An exposed strand edge, a partly hydrophobic helix face and a polar loop sit side by side at this site, so a binder has to satisfy backbone hydrogen bonds and cover nonpolar surface without stranding polar groups. The target is a molybdopterin synthase sulfur carrier subunit from Chloroflexota, and the binder is a nanobody, numbered sequentially along its chain. All structures and outcomes here come from computation, and none has been measured.

Target sequence: MPTLFIPIEMRKLTNGAKSIEVAGITLRDAVSELNGLFPGIQDEIFSGTRIRPGLAAVIDGEQTVEGPRAKLKINSEVHFLKPISGGC

Starting nanobody: QVQLVETGGGSVQAGDSLTLSCAASERTFDIAGMGWYRQVPGKEREPVAALDLDKGDSNYADSVEGRFTISRDNAKNTMYLRMSSLKPEDTAVYYCAAIIGNKAHSFAFYWGQGTQVTVSS

The predicted pose of the binder on its target:
Amino acid sequence: MPTLFIPIEMRKLTNGAKSIEVAGITLRDAVSELNGLFPGIQDEIFSGTRIRPGLAAVIDGEQTVEGPRAKLKINSEVHFLKPISGGC
Amino acid sequence: QVQLVETGGGSVQAGDSLTLSCAASERTFDIAGMGWYRQVPGKEREPVAALDLDKGDSNYADSVEGRFTISRDNAKNTMYLRMSSLKPEDTAVYYCAAIIGNKAHSFAFYWGQGTQVTVSS
Repeated sequence: MPTLFIPIEMRKLTNGAKSIEVAGITLRDAVSELNGLFPGIQDEIFSGTRIRPGLAAVIDGEQTVEGPRAKLKINSEVHFLKPISGGC
Repeated sequence: QVQLVETGGGSVQAGDSLTLSCAASERTFDIAGMGWYRQVPGKEREPVAALDLDKGDSNYADSVEGRFTISRDNAKNTMYLRMSSLKPEDTAVYYCAAIIGNKAHSFAFYWGQGTQVTVSS
């Protein structure tokens, strides 16, 4: 099962869980599955059909360009990161 | 290994009420979230209700709000879904689900085997 690593800023929505194994085959499916038990977490990650501006989804060490449609492997690790802003 | 077992499903008429129960195995350590999903044949499984374990509040899908009530008996590790004013559109397999810790702050999503609810017009 893919594992979603919950950034500290969202852990109030997951009651302190740092990582959650889920059954989704795409990033969208995995996040949607979580949102069913943690309403609101999907909106922290997605804006419409895209990753929320100012957030990066990193799947197995590579930032996705496919966004929510990115496919997950059975042992995929997904991290959500805020890129450093400021133009450097 | 934690197992979730649903009971209380069955066949009823439109307008009736039915209460589903979900029991976890006797050894659960940490529960981060719990709720109910349902799946109509040929469609994806959809969320129905979730408990906010921090605040004790509940969240519902728009299609069931006002008709379904989720609750928990902490002493028995049992979750309930009271379904009232049932409609034929509520016919589905109902799954309880929980996010349960198997080591420090590492959690996994667990599903029950499902219980059939059939609502006849």

At the outset, the binder's CDR3 pairs backbone to backbone with target K18, S19 and E21, through H105, F107 and F109. Binder Y37, A50, I99 and F109 gather around target L37 on the helix, while the backbone of binder A32 hydrogen-bonds to target N15 in the loop. Each step makes changes to the incumbent, the best design up to that point, and is judged against it.

In step 1, G35R/D54K/A98P/H105D leaves the binder's predicted hold on the target far looser. No reliable binding mode emerges. Binder G35 and A98 lie at the edge of target L37, where arginine may be too large and proline may distort the backbone. Binder H105 rests against target K18, so aspartate looks electrostatically sensible, but its effect cannot be separated from the others.

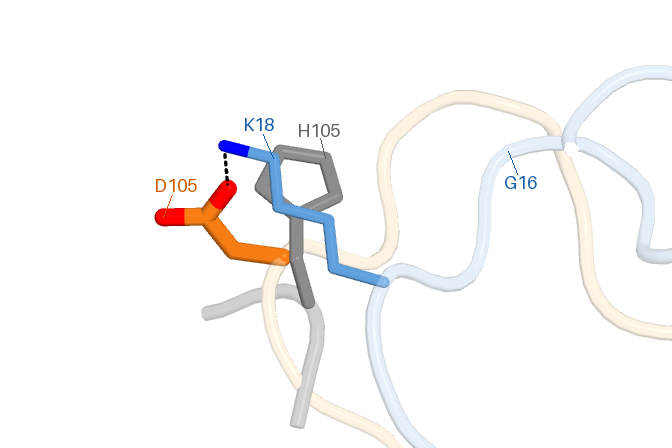
Binder H105D near target G16 and K18, with the old side chain gray, the new one orange and target residues blue. Here and below, any dashes link polar atoms that lie close in one sampled model; only those that persist from model to model count as bonds in the text.

Step 2 is A32N/S106H, and the computed verdict on binding is much worse. Binder A32 in CDR1 has a backbone hydrogen bond to target N15, and S106 in CDR3 only grazes target S19. Both replacements are larger polar residues beside polar partners, yet the variant cannot be placed with confidence. The contacts offer no explanation.

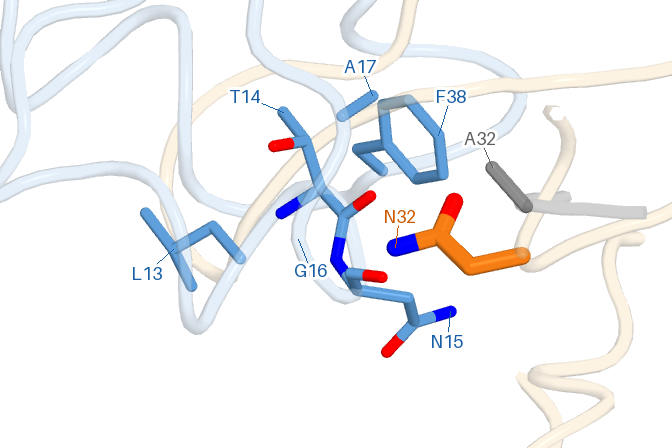
Binder A32N, laid onto the earlier pose, among target L13 to A17 and F38.

In step 3, L53V/F107Y is predicted to leave the nanobody an essentially unchanged binder. Position 53 in CDR2 skims target N15 with either side chain. Binder Y107 keeps the backbone bonds to target S19 and E21 and the contact with A17, and also reaches I20. The added hydroxyl seems tolerated, but the starting design remains the incumbent.

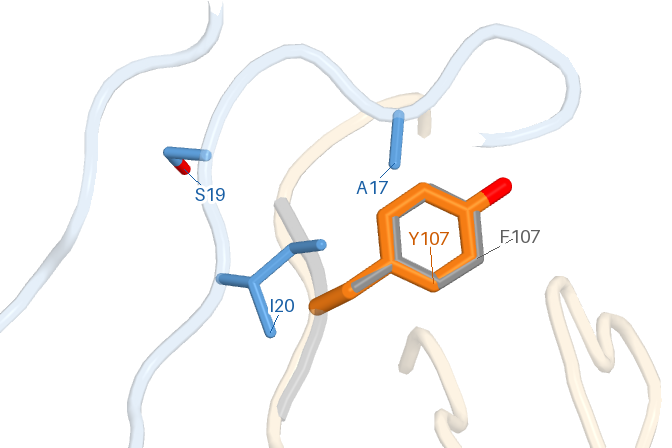
Binder F107Y beside target A17, S19 and I20.

Step 4 brings S106L/A108N, and predicted affinity decreases. Binder L106 engages target S19 no more than serine does, while N108 turns a glancing contact with target E21 into a closer one with a hydrogen bond. An exposed hydrogen bond may earn little because it replaces bonds to water, though the contacts do not really account for the loss.

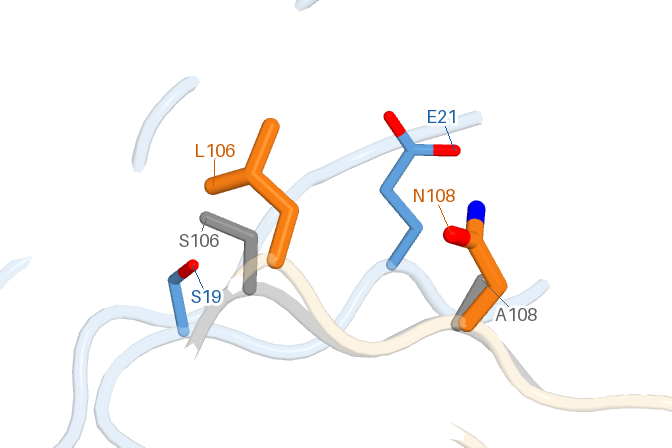
Binder A108N and S106L opposite target S19 and E21.

With G35N/D54V in place at step 5, the modelled target is engaged far worse than by the incumbent. There is no dependable complex to inspect. Binder G35 borders target L37, and D54 borders target N15. Both replacements tried for G35 accompany a collapse, which suggests little room there, but both come with a change at D54.

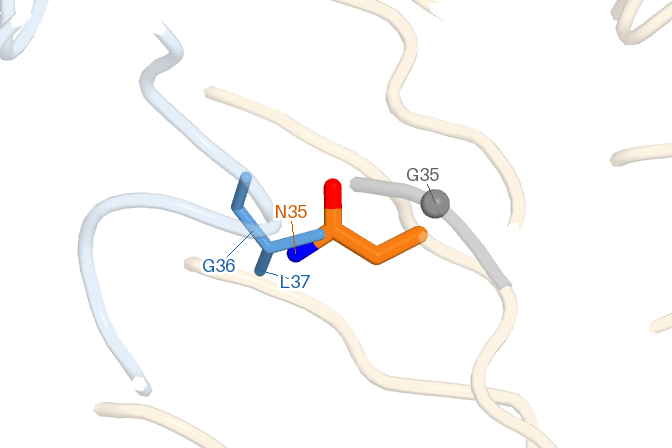
Binder G35N, laid onto the earlier pose, near target G36 and L37.

In step 6, the G33R/A50L/L53P/D54G variant's predicted interaction loses much of its strength. Its position on the target becomes uncertain. Binder G33 lies just off target L37 and F38, and A50 sits against target L37 and P39, so arginine and leucine could crowd this nonpolar patch. Proline and glycine may also reshape CDR2 beside target N15.

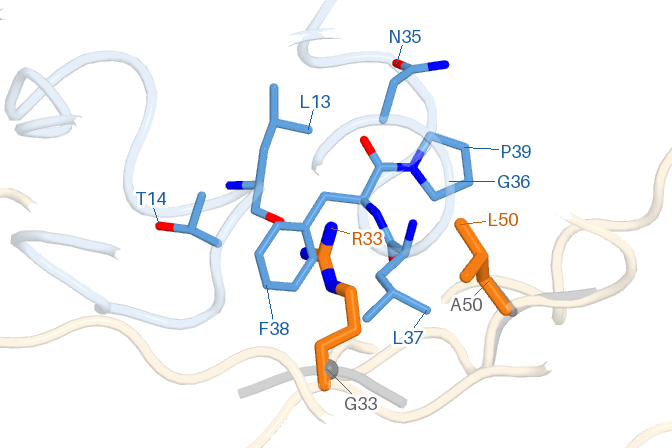
Binder A50L and G33R, laid onto the earlier pose, with target L13, T14 and N35 to P39.

At step 7, A108N/F109L leaves the modelled grip far weaker. No trustworthy arrangement is found. Binder F109 joins two parts of the site, bonding through its backbone to target E21 while its ring lies against target E33 and L37. A108N still allows a defined complex in step 4, so suspicion falls on the leucine, which may fill the ring's space poorly.

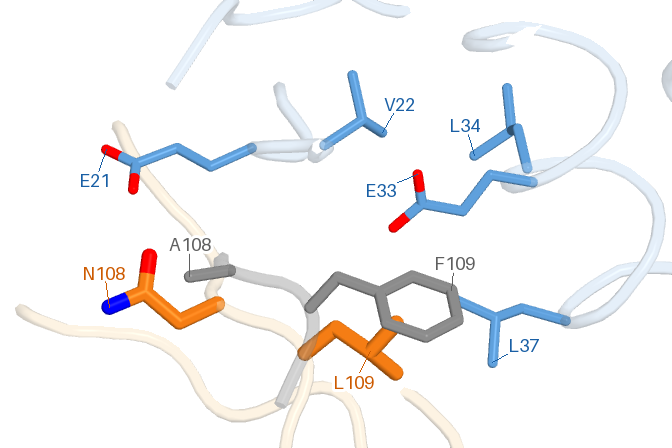
Binder F109L and A108N with target E21, V22, E33, L34 and L37.

Step 8 is G33A/S106H/F107Y/A108R, and the predicted verdict on binding is an improvement. Binder A33 puts a methyl group against target L37 and F38, H106 hydrogen-bonds to target S19, and Y107 again reaches target I20. Binder R108 forms a salt bridge with target E21 and lies along M1. Elsewhere, binder A32 meets target F38, and D52 and D54 engage target N15, while A50 loses target P39 and I99 loses target I20.

Modest nonpolar filling and complementary polar groups plausibly add up, though no single change can claim the gain. All four are carried forward in the new incumbent.

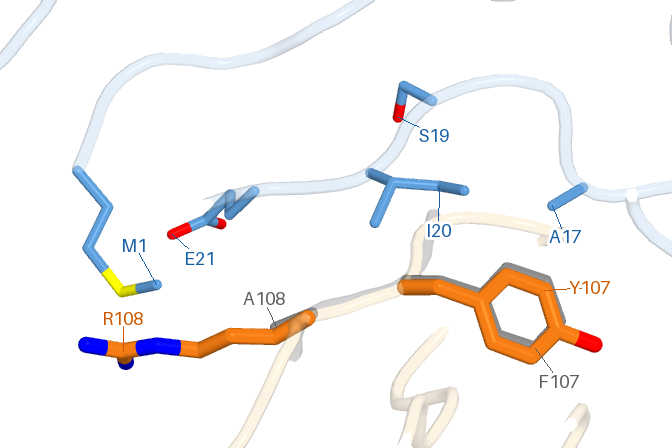
Binder F107Y and A108R with target M1, A17 and S19 to E21.

In step 9, Y107G/F109W is predicted to make a far poorer binder. The model no longer settles on a complex. Both binder positions pair with the target strand. Glycine removes the side chain covering target A17 and I20 and may loosen that pairing, while tryptophan may be too broad for the space by target V22, E33 and L37.

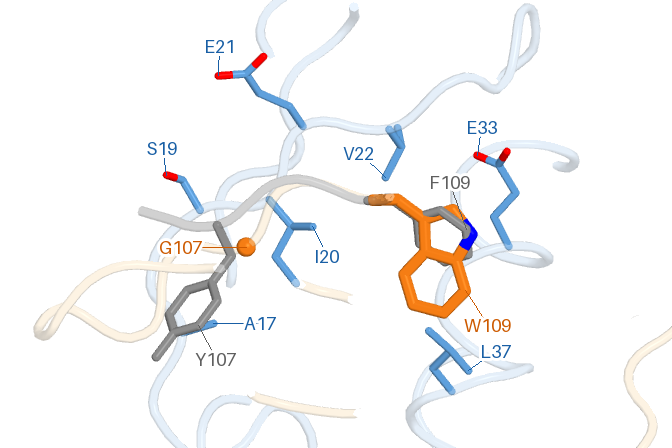
Binder F109W and Y107G, laid onto the earlier pose, with target A17, S19 to V22, E33 and L37.

As a result of D52N/H105Y in step 10, computed affinity increases. Binder N52 keeps the hydrogen bond to target N15 without aspartate's charge. Binder Y105 still lies against target K18 and bonds to its backbone, and it adds a backbone bond to target S19. Binder F109 loses target V22, and W111 its side-chain packing with target E33. Fuller strand pairing or a neutral partner for N15 could explain the gain. Both changes join the incumbent.

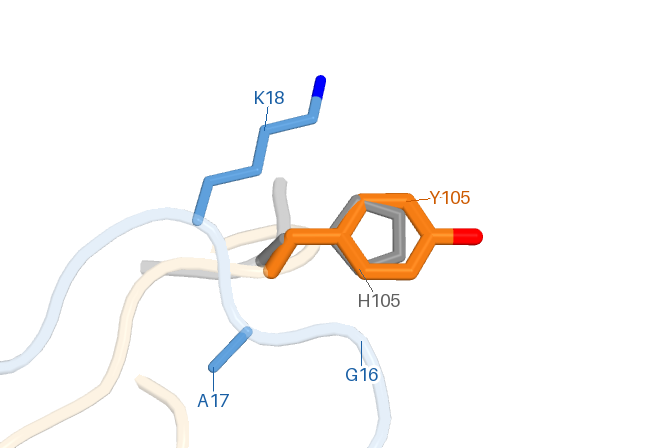
Binder H105Y beside target G16, A17 and K18.

With A32N/N102I in place at step 11, the target is predicted to be engaged better than by the incumbent. Binder N32 retains its backbone bond to target N15 and its contact with F38, and its amide adds hydrogen bonds to target N15 and the T14 backbone. Binder position 102 only brushes target E21 before and after, so N32 is the likelier contributor. Binder K55 loses a bond to the target K12 backbone, and Y107 slips off target I20.

Both changes are kept. The incumbent now holds both A32N and S106H, the pair that fares so badly in step 2, so their effect appears to depend on the surrounding sequence.

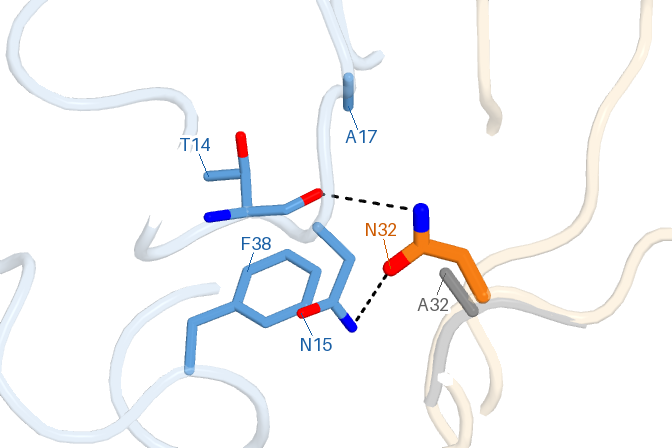
Binder A32N with target T14, N15, A17 and F38.

In step 12, the N32L/N59D variant's interaction loses predicted strength. Binder L32 keeps the backbone bond to target N15 and touches N15 and F38, but it cannot make the amide's hydrogen bonds. Binder D59 meets target P39 just as asparagine does. The missing bonds are the visible cost, although the new charge may contribute.

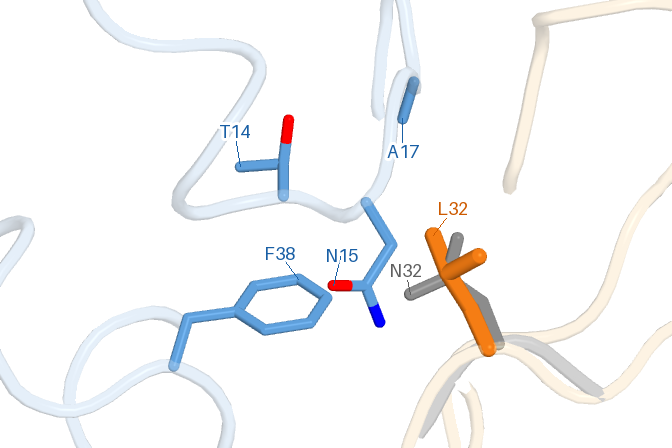
Binder N32L with target T14, N15, A17 and F38.

At step 13, A50P/I99T/Y107R/R108N leaves the computed hold far looser. The binder has no well-defined placement. Its I99 normally nestles among target I20, L37 and F38, a nonpolar cluster that threonine probably suits poorly. The variant also gives up the ring over target A17 and the charge that pairs with target E21, and puts proline beside target L37. Any of these could be responsible.

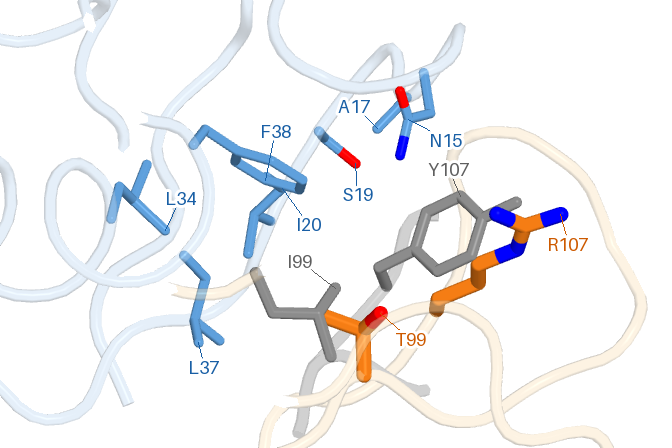
Binder Y107R and I99T, laid onto the earlier pose, with target N15, A17, S19, I20, L34, L37 and F38.

Step 14 is Y107I/F109Y, and the modelled verdict on binding is much worse. The complex cannot be predicted reliably. Isoleucine generally suits a strand, but it lacks the flat face that binder Y107 presents to target A17. At binder position 109, the added hydroxyl may find neither room nor a partner near target L37. The two effects remain entangled.

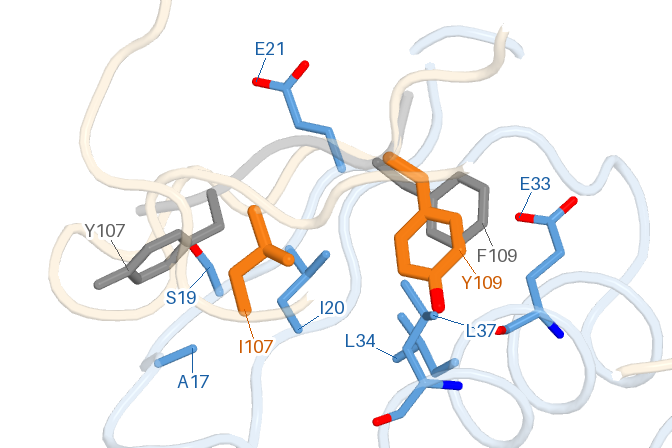
Binder F109Y and Y107I, laid onto the earlier pose, with target A17, S19 to E21, E33, L34 and L37.

In step 15, T28N/N32L/N52D/L53V is predicted to give a poorer binder. Binder L32 touches target N15 and F38 but now makes no hydrogen bonds to the loop. Binder D52 still bonds to target N15, and K55 gains a bond there, while V53 and D54 drift away from it. Binder position 28 has no lasting contact either way. This second decline with leucine supports an amide at position 32, without isolating it.

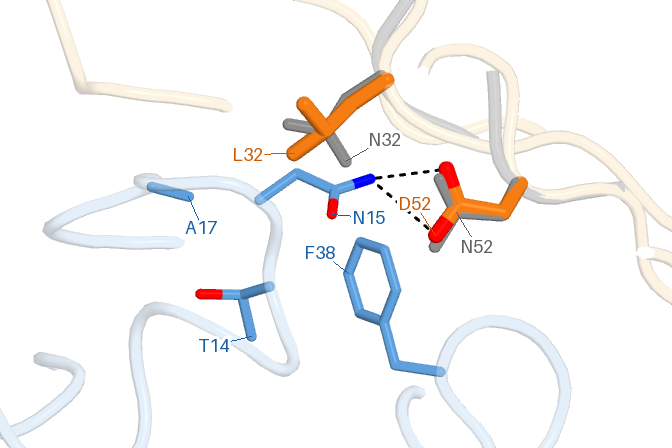
Binder N32L and N52D around target T14, N15, A17 and F38.

As a result of N59G/Y107V/R108K/F109M in step 16, expected affinity decreases. Binder V107 and M109 preserve the strand pairing and the nonpolar contacts, even adding target I20 and V22, so rings are not essential for a defined complex. However, binder K108 lies against target M1 and E21 without the salt bridge, and G59 loses target P39. A new salt bridge from binder R45 to target E33 and closer contact between H106 and target S19 apparently do not compensate.

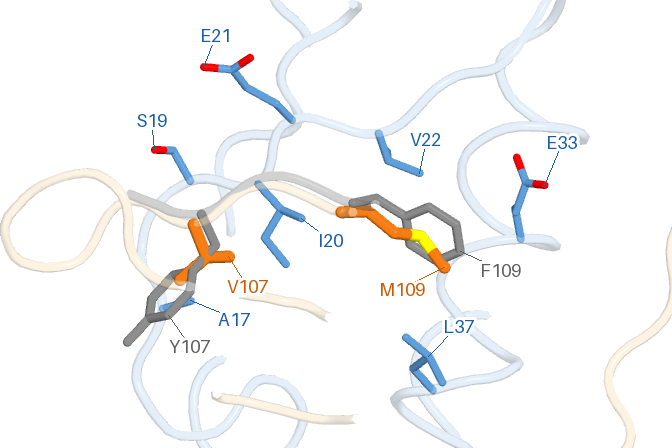
Binder F109M and Y107V with target A17, S19 to V22, E33 and L37.

The best design overall is the incumbent from step 11. It carries A32N/G33A/D52N/N102I/H105Y/S106H/F107Y/A108R and is predicted to bind far better than the start, with a confidently modelled interface.

Final nanobody: QVQLVETGGGSVQAGDSLTLSCAASERTFDINAMGWYRQVPGKEREPVAALNLDKGDSNYADSVEGRFTISRDNAKNTMYLRMSSLKPEDTAVYYCAAIIGIKAYHYRFYWGQGTQVTVSS

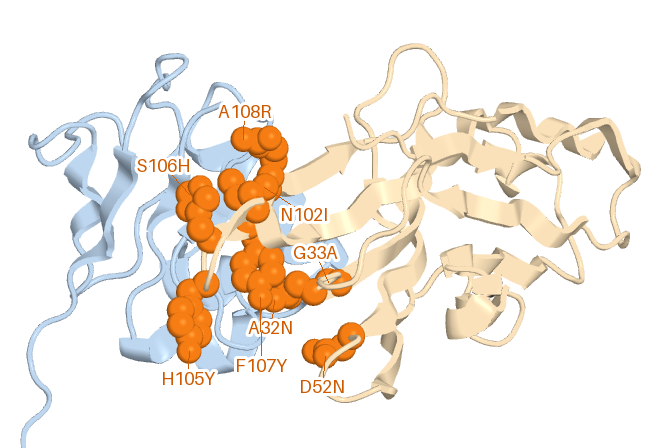
The whole final complex, with the target pale blue, the binder pale orange and side chains that differ from the start as orange spheres.

The predictions favor a CDR3 that pairs with the backbone of target K18, S19 and E21 and supports the pairing with side chains. That means tyrosine at binder 105, histidine at 106 for target S19, phenylalanine or tyrosine at 107 over target A17, and arginine at 108 for target E21. Around target L37 and F38, they favor keeping binder Y37, I99 and F109, with small residues at binder 33, 35 and 50 and N59 against target P39. At the target's T14 and N15, they favor hydrogen-bonding amides at binder 32 and 52.

They disfavor leucine at binder 32, bulk or charge pushed toward target L37, and proline at the interface. Every variant that replaces binder F109 or removes the ring at 107 also fares worse. Because the changes always come in groups, these preferences are inferences, and each may depend on its neighbours.